A site rich in charged and polar side chains poses a hard chemical problem: its groups are already well served by water, so a binder must replace whatever hydrogen bonds it displaces. The target here, a putative transcriptional regulator from Clostridium, offered such a surface, formed by helices and a short loop carrying glutamate, arginine and serine. The binder was an antibody Fv. All structures and binding effects described here, however plausible, were computed rather than measured.

Target sequence: MIEIKLQNILNREERSLNWVSIKTGIAYSTLHKLNNNNTTSISFNTLDALCKLFKCKLTDIIDFVDEEKR

Starting antibody: VH: EVHLQQSGPELVKPGASVKMSCKTSGYTFTYYIMHWMKQSHGKSLEWIGGIYPGNGDITYNQKFKVRATLTVGRSSSTAYMDLRSLTSEDSAVYYCVRSSFQNDRLQRVWGAGTTVTVSS VL: DIVLTQSPGSLTVSLGQRATISCRASESVDSDGEINLHWYQQKPGQSPKLLIYRASNLAFGIPARFNGSGSGTDFALTINPVEADDVATYFCQQRDDYLWTFGGGTKLEIK

Computed backbone of the complex, before any changes:
């Protein structure tokens, strides 16, 4: 299953979704949907902006979760 | 109920190493960063570093990076800190602290601390 | 490193009075209105407890007589009214970047 891991980054950085919206220009509603796994897609532009902001790897944002761990 | 159980006090000689533990319960260990703090007697706190048990990522305070090693045991839900080459200046209480930041609400849960005394 | 300077180092107040503790940062801890400056209470022999996060928000279970204020570099913790249970040392802490730093602490005593 594909999992969005944005909340792990927010926990690590202790930053709100609103702060991320301001820093990246991504709409808050888009970030909120991503953070709640309420989307079926994510753009390359969104992935790029998040990785640049947090200086992280792509797999820190989106990952394939082995069902064995669930 | 989130609980952090820290290992017991350590009395050691200069030049020794200690490894202390922080056993966790009441939450999903791999979802939250574990931080480590030092508090010398009668003084303020110093941040040593933090480890994310989910992927093993570590951030150190540069002051401690050479002598401190943070690890986790995922199956035991336990965080560890190894301190090497101890001096009298390392005599302190060491805390583990679990941080969470969900729904824009900060929570920190502190262990009771591990007292390290370096004699000499 | 961002240095936090607390004042006073200690204070003594009467029960029911107001206590105010100051924390000054060597550089701004405000990033686009998001202030990662926090306040802790530490009673003798205990670990610290989070009181106020992000300058002005009460942590879980903290009574409303604790109040945080300030922005930029100048912050304050106010306790009003002071109760006997408030005898402790208070620390401010920042993590505007990844590096945590703490103030030197302020010891509150009741006369």
């Amino acid at each position: 299953m594909i999992e969005i891991k944005l909340q792990n980054i927010l926990n690590r950085e202790e930053r709100s979704l609103n702060w991320v919206s301001i820093k990246t220009g991504i709409a808050y509603s888009t970030l909120h949907k991503l953070n709640n796994n309420n989307t079926t897609s994510i753009s390359f532009n969104t992935l790029d902006a998040l990785c640049k902001l947090f200086k992280c790897k792509l797999t820190d944002i989106i990952d394939f979760v082995d069902e064995e761990k669930r | 109920e989130v609980h952090l159980q820290q290992s017991g006090p350590e009395l050691v000689k200069p030049g020794a190493s200690v490894k202390m533990s922080c056993k966790t319960s009441g939450y999903t260990f791999t979802y939250y960063i574990m931080h480590w703090m030092k508090q010398s007697h009668g003084k303020s706190l110093e941040w040593i570093g933090g480890i994310y048990p989910g992927n093993g990522d570590i951030t150190y305070n540069q002051k401690f990076k050479v002598r401190a090693t943070l690890t986790v045991g995922r199956s035991s839900s336990t965080a560890y800190m190894d301190l090497r080459s101890l001096t009298s200046e390392d005599s302190a209480v060491y805390y583990c602290v679990r941080s969470s930041f969900q729904n824009d609400r900060l929570q920190r849960v502190w262990g009771a601390g591990t007292t390290v005394t370096v004699s000499s | 490193d961002i240095v936090l300077t607390q004042s006073p180092g200690s204070l003594t107040v009467s029960l029911g009075q107001r206590a105010t503790i100051s924390c000054r940062a060597s550089e701004s801890v405000d990033s686009d209105g998001e202030i990662n400056l926090h306040w802790y209470q530490q009673k003798p022999g205990q670990s610290p407890k989070l009181l106020i996060y992000r300058a002005s928000n009460l942590a879980f279970g903290i009574p409303a007589r604790f109040n945080g204020s300030g922005s930029g570099t100048d912050f304050a913790l106010t306790i009003n009214p002071v109760e006997a249970d408030d005898v402790a040392t208070y620390f401010c802490q920042q993590r505007d970047d990844y590096l945590w730093t703490f103030g030197g602490g302020t010891k509150l005593e009741i006369k």

Antibody residues are labelled heavy or light and numbered sequentially along each chain, not by an antibody scheme. In the starting model, heavy Arg108 and light Arg95 formed salt bridges with the target's Glu14, while light Glu34 and Asp96 paired with its Arg15. Each mutant was built on the best design so far and compared with it.

## Heavy Q102E

Heavy Gln102, in CDR-H3, packed against the target's Gln7. Replacing it with glutamate was predicted to be neutral. The new side chain only grazed target Gln7 and Asn11, suggesting that the original contact counted for little. The mutation was not kept.

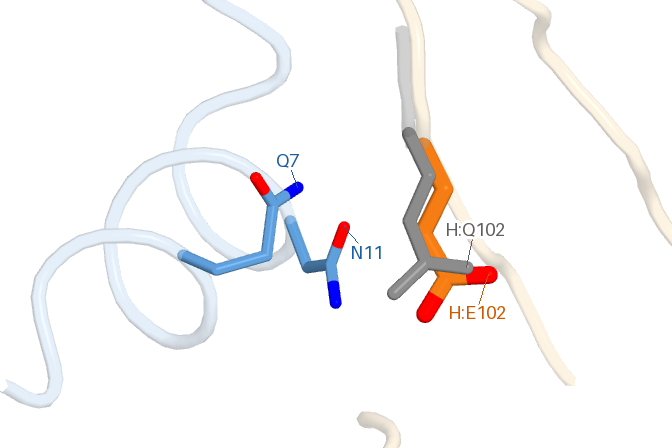
Heavy Q102E beside target Gln7 and Asn11, with the old side chain gray, the new one orange and target residues blue. Throughout, dashed lines are the polar contacts of just the one model drawn; the description keeps to bonds found in a majority of the models.

## Heavy Q102L + light E34P + light R95Y

This mutant changed heavy Gln102 and two charged residues. Light Glu34, in CDR-L1, paired with target Arg15, hydrogen-bonded to Ser16 and packed on Trp19. Light Arg95, in CDR-L3, paired with target Glu14 and bonded to the backbone of Arg12.

The predicted effect was strongly negative, and the set was dropped. No reliable binding pose emerged. Removing two salt bridges was a plausible cause, though the mutations could not be judged separately.

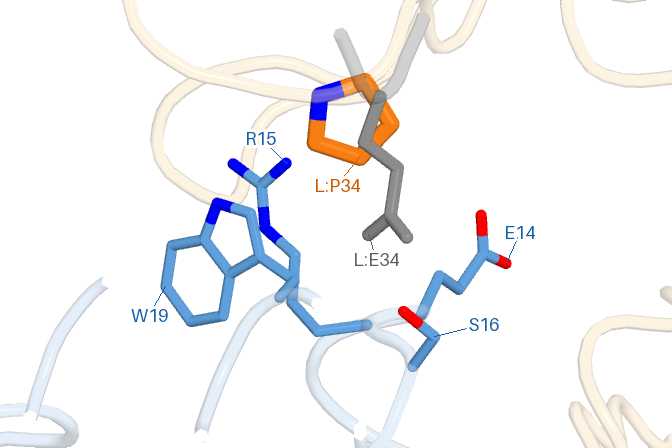
Light E34P with target Glu14, Arg15, Ser16 and Trp19.

## Heavy Q102L

On its own, Q102L put a hydrocarbon side chain where the heavy-chain glutamine had met target Gln7. The predicted effect was negligible, and glutamine stayed. Leucine packed on Gln7 too. This position seemed tolerant, which pointed to the light-chain mutations as the trouble in the previous mutant.

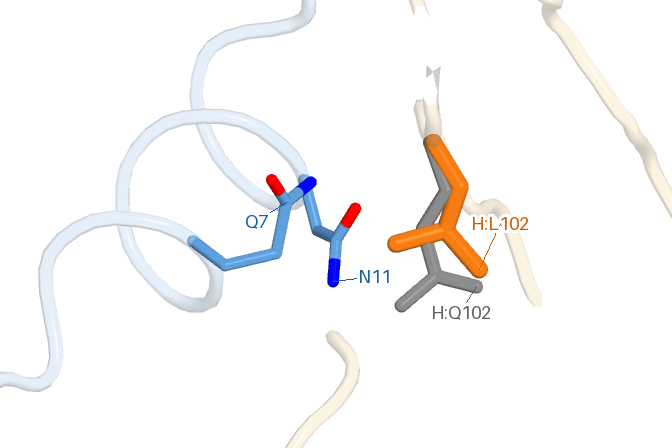
Heavy Q102L near target Gln7 and Asn11.

## Light S31T

Light Ser31, in CDR-L1, hydrogen-bonded to target Trp19 through both backbone and side chain. Threonine was predicted to be neutral and was not adopted. Only the backbone bond survived, and light Asp32 moved its packing from target Ile22 to Lys23. The serine's side-chain bond was apparently dispensable.

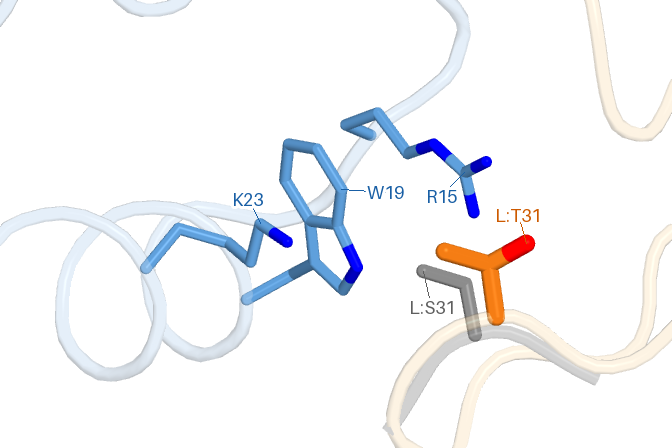
Light S31T with target Arg15, Trp19 and Lys23.

## Heavy D104H

Heavy Asp104, in CDR-H3, made only glancing contact with target Ser16 and Leu17. Histidine was predicted to destabilize the complex, so aspartate remained. The ring packed on Ser16, but heavy Phe101 lost its backbone hydrogen bonds to target Gln7 and Asn11. Fitting the larger side chain probably displaced the loop.

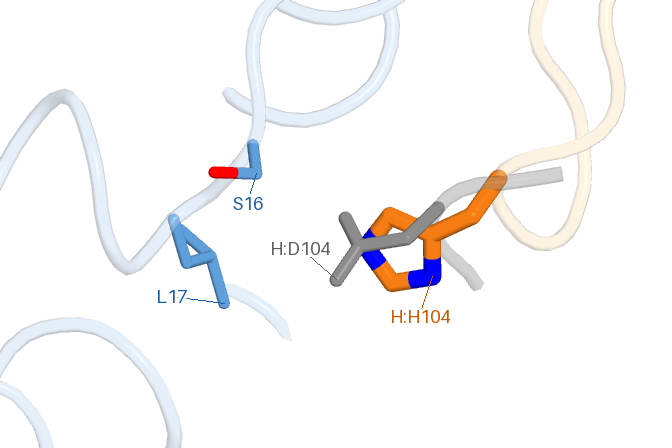
Heavy D104H beside target Ser16 and Leu17.

## Light R95Q

Light Arg95 held target Glu14 in a salt bridge and reached the backbone of Arg12. Glutamine, polar but shorter and uncharged, was predicted to be deleterious and was discarded. The model no longer settled on a dependable pose. Together with the earlier tyrosine-containing mutant, this suggested that arginine's charge and reach mattered here.

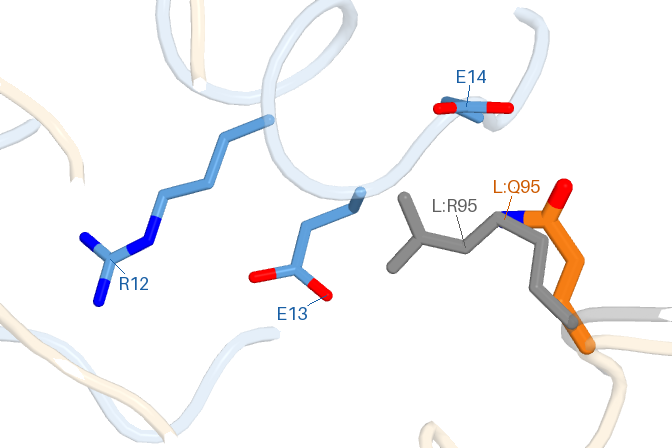
Light R95Q with target Arg12, Glu13 and Glu14.

## Heavy I33V

Heavy Ile33, in CDR-H1, packed against target Arg12. Trimming one carbon to give valine was predicted to stabilize the complex, and this mutant became the best design so far. Valine kept the Arg12 contact, while heavy Tyr31 took over from heavy Tyr52 in packing on target Asn8. The smaller side chain may have let the loop sit more comfortably, although the contacts offered no firm explanation.

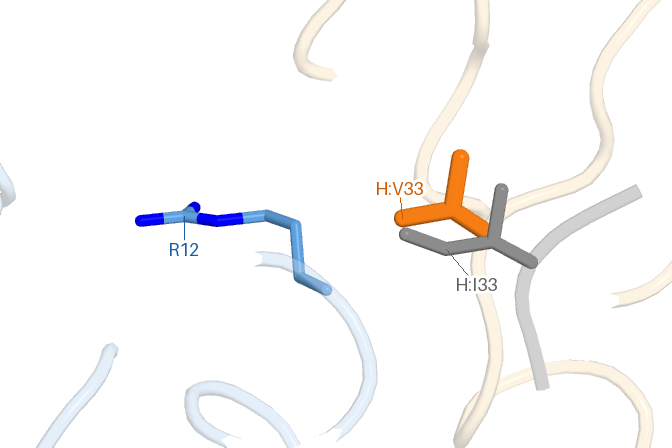
Heavy I33V against target Arg12.

## Light G33I

Light Gly33, in CDR-L1, had no consistent contact with the target. With isoleucine there, the predicted effect was strongly negative, and glycine was retained. Isoleucine packed on target Trp19 and Ile22, but light Ser31 lost both bonds to Trp19 and light Asp32 left Ile22. A bulky, branched residue probably crowded its neighbours or strained a turn that relied on glycine's flexibility.

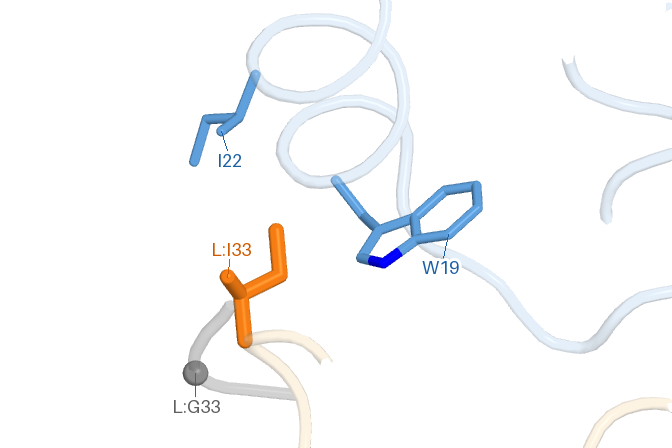
Light G33I with target Trp19 and Ile22.

## Heavy Y32R

Heavy Tyr32, in CDR-H1, rested on target Asn11. Arginine was predicted to be deleterious and was not carried forward. It still packed on Asn11 but found no salt bridge, so its charge may have gone uncompensated. Farther away, light Tyr98 gained contacts with target Glu13, and light Ser31 lost a bond to Trp19.

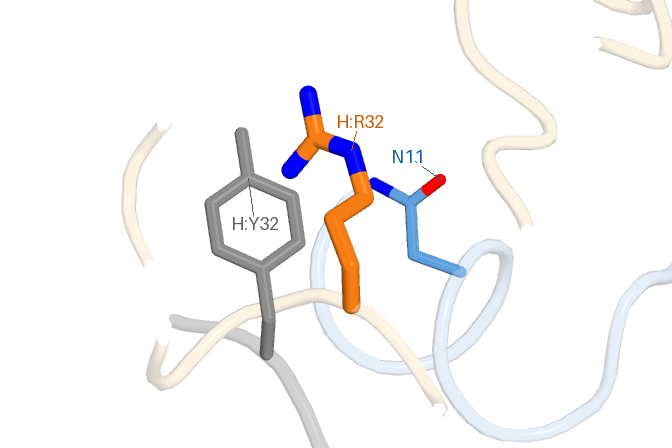
Heavy Y32R beside target Asn11.

## Heavy Y52H + N55P + L106R

In CDR-H2, heavy Tyr52 now just brushed target Asn8 and Arg12, and heavy Asn55 hydrogen-bonded to target Asp60. Heavy Leu106, in CDR-H3, packed on target Glu14. Mutating all three was predicted to destabilize the complex severely, and none was kept. No pose could be trusted, leaving the cause open: proline might have distorted CDR-H2, or another arginine might have crowded those already around Glu14.

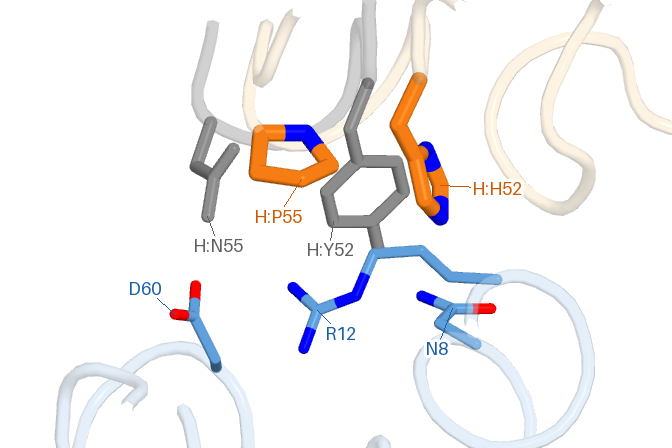
Heavy Y52H + N55P with target Asn8, Arg12 and Asp60.

## Heavy F101H + light E34Y + light R54Y

Heavy Phe101 lay across target Glu14, Arg15 and Ser16, its backbone bonded to Gln7 and Asn11. Light Glu34 engaged target Arg15, Ser16 and Trp19, and light Arg54, in CDR-L2, bonded to the Glu14 backbone. The combination was predicted to be highly deleterious and was set aside.

The pose shifted. Heavy His101 lacked the Asn11 bond and Glu14 packing, light Tyr34 could not replace the Arg15 salt bridge, and light Tyr54 made no lasting contact. A new bond from heavy His35 to target Glu14 evidently did not make up for these losses.

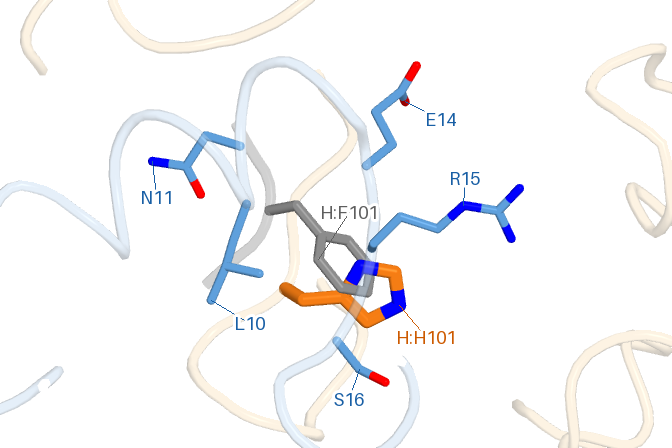
Heavy F101H with target Leu10, Asn11, Glu14, Arg15 and Ser16.

## Heavy Y32V + S99N + F101Y

Heavy Tyr32 packed on target Asn11, heavy Ser99 in CDR-H3 scarcely reached Glu14, and heavy Phe101 covered the target's loop. The predicted effect of changing them together was positive, making this the best design so far.

Heavy Val32 and Tyr101 preserved their predecessors' contacts, and heavy Asn99 added a hydrogen bond to target Glu14. The pose shifted, bringing heavy His35 and Val33 against Glu14 and bonding the backbone of heavy Asn103 to target Gln7, while CDR-H2 left Asp60. Better enclosure of the glutamate was a reasonable explanation, but no single mutation could be credited.

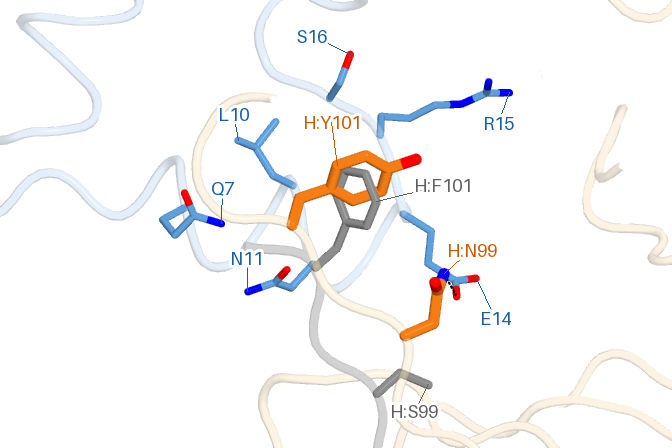
Heavy F101Y + S99N with target Gln7, Leu10, Asn11, Glu14, Arg15 and Ser16.

## Heavy Y52E + N103I + D104W

In the new pose, heavy Tyr52 packed on target Arg12. Heavy Asn103 hydrogen-bonded to target Gln7, Leu17, Asn35 and Asn36, and heavy Asp104 to Tyr28 and the backbones of Leu17 and Asn18. The three mutations were predicted to destabilize the complex and were rejected.

The pose moved again. Heavy Glu52 gained a salt bridge with target Arg12, but heavy Ile103 merely packed on Asn11 and Glu14, and heavy Trp104 found no stable partner. Losing the polar network at the tip of CDR-H3 probably outweighed the new charge pair.

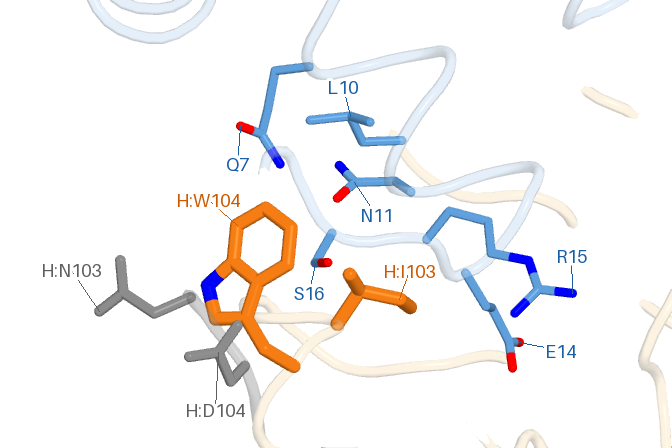
Heavy N103I + D104W, with the old binder laid onto the new pose, near target Gln7, Leu10, Asn11, Glu14, Arg15 and Ser16.

## Light G33I in the shifted pose

Light Gly33 now lay just within reach of target Ile22. Isoleucine was predicted to be strongly deleterious, and glycine stayed. The side chain packed on target Trp19, Ile22 and Lys23, but light Asp32 lost its Arg15 salt bridge and Trp19 contact. In both poses, added hydrophobic contact seemed to come at the expense of neighbouring interactions.

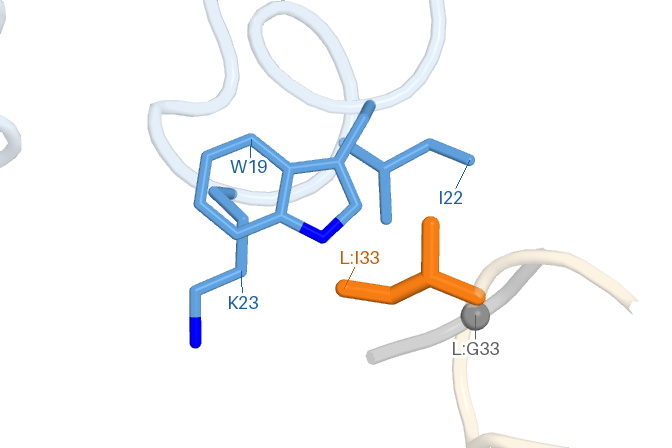
Light G33I with target Trp19, Ile22 and Lys23.

## Heavy Y31L

Heavy Tyr31, in CDR-H1, packed on target Asn8. Leucine was predicted to be beneficial, and the mutant became the best design so far. It packed on the same asparagine, with no other contacts changing. A compact aliphatic group may have fitted better than the ring, but the contacts alone did not explain the gain.

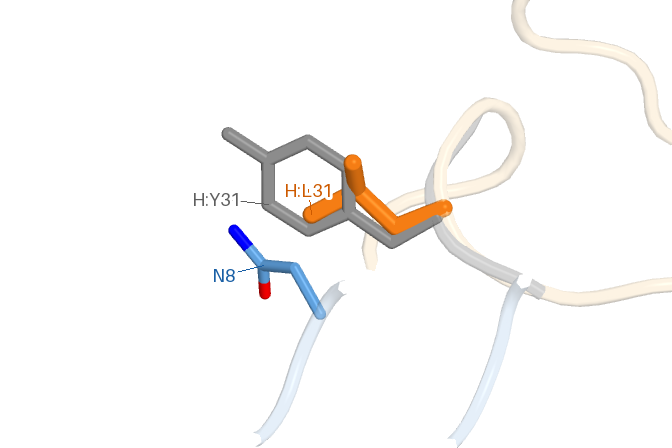
Heavy Y31L against target Asn8.

## Heavy N99W

Heavy Asn99 hydrogen-bonded to target Glu14. Tryptophan had a strongly negative predicted effect and was not kept. It packed on the glutamate without bonding to it. Since both serine and asparagine had been accommodated, the likely problem was a large ring in a confined polar space, covering a charge while depriving it of a partner.

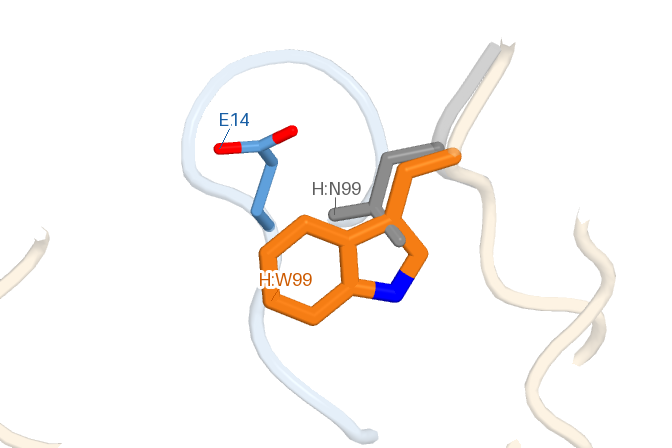
Heavy N99W beside target Glu14.

## Heavy Y101F

Heavy Tyr101 packed on target Glu14, Arg15 and Ser16 and made backbone bonds to Gln7 and Asn11. Returning it to phenylalanine was predicted to be neutral, so tyrosine remained. All these contacts persisted. The hydroxyl thus seemed unimportant, and the earlier triple mutant's gain more likely came from heavy Y32V, S99N or both.

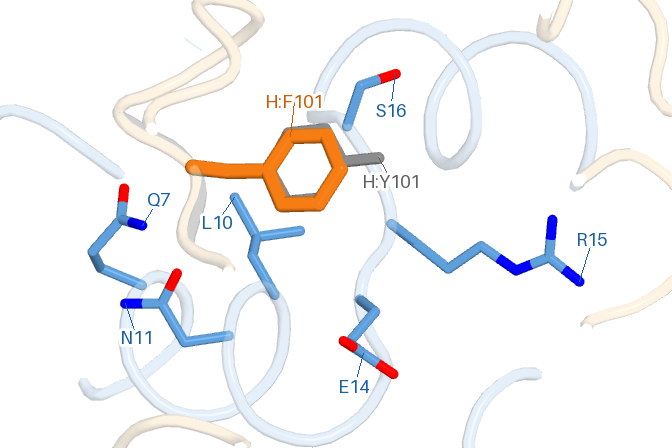
Heavy Y101F with target Gln7, Leu10, Asn11, Glu14, Arg15 and Ser16.

## What the predictions favor

The best design overall carried heavy Y31L + Y32V + I33V + S99N + F101Y, with the light chain unchanged. It was predicted to be far better than the start, and its interface was modelled with confidence.

Final antibody: VH: EVHLQQSGPELVKPGASVKMSCKTSGYTFTLVVMHWMKQSHGKSLEWIGGIYPGNGDITYNQKFKVRATLTVGRSSSTAYMDLRSLTSEDSAVYYCVRNSYQNDRLQRVWGAGTTVTVSS VL: DIVLTQSPGSLTVSLGQRATISCRASESVDSDGEINLHWYQQKPGQSPKLLIYRASNLAFGIPARFNGSGSGTDFALTINPVEADDVATYFCQQRDDYLWTFGGGTKLEIK

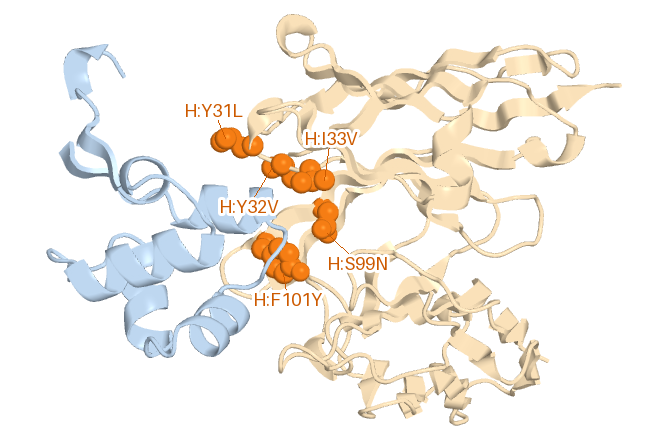
The final complex, with the target pale blue, the binder pale orange and side chains differing from the start as orange spheres.

The predictions favored surrounding target Glu14 with complementary partners: a positive charge from light Arg95 and hydrogen bonds from heavy His35 and Asn99. Heavy 101 suited phenylalanine or tyrosine, its ring covering the target's loop and its backbone bonding to Gln7 and Asn11. Small polar residues at heavy 103 and 104 tied CDR-H3 to target Leu17, Asn18, Tyr28, Asn35 and Asn36. Acidic light Asp32 paired with target Arg15 and Lys23, while light Glu34 bonded to Ser16 and Asn18, though neither was tested alone. Modest aliphatic side chains suited heavy 31 to 33, and heavy 102 tolerated varied chemistry.

The changes to avoid, by these predictions, were bulk at light 33 or heavy 99 and 104, arginine at heavy 32, and loss of the arginine at light 95. Extra packing was a poor trade when it cost this site its hydrogen bonds or salt bridges.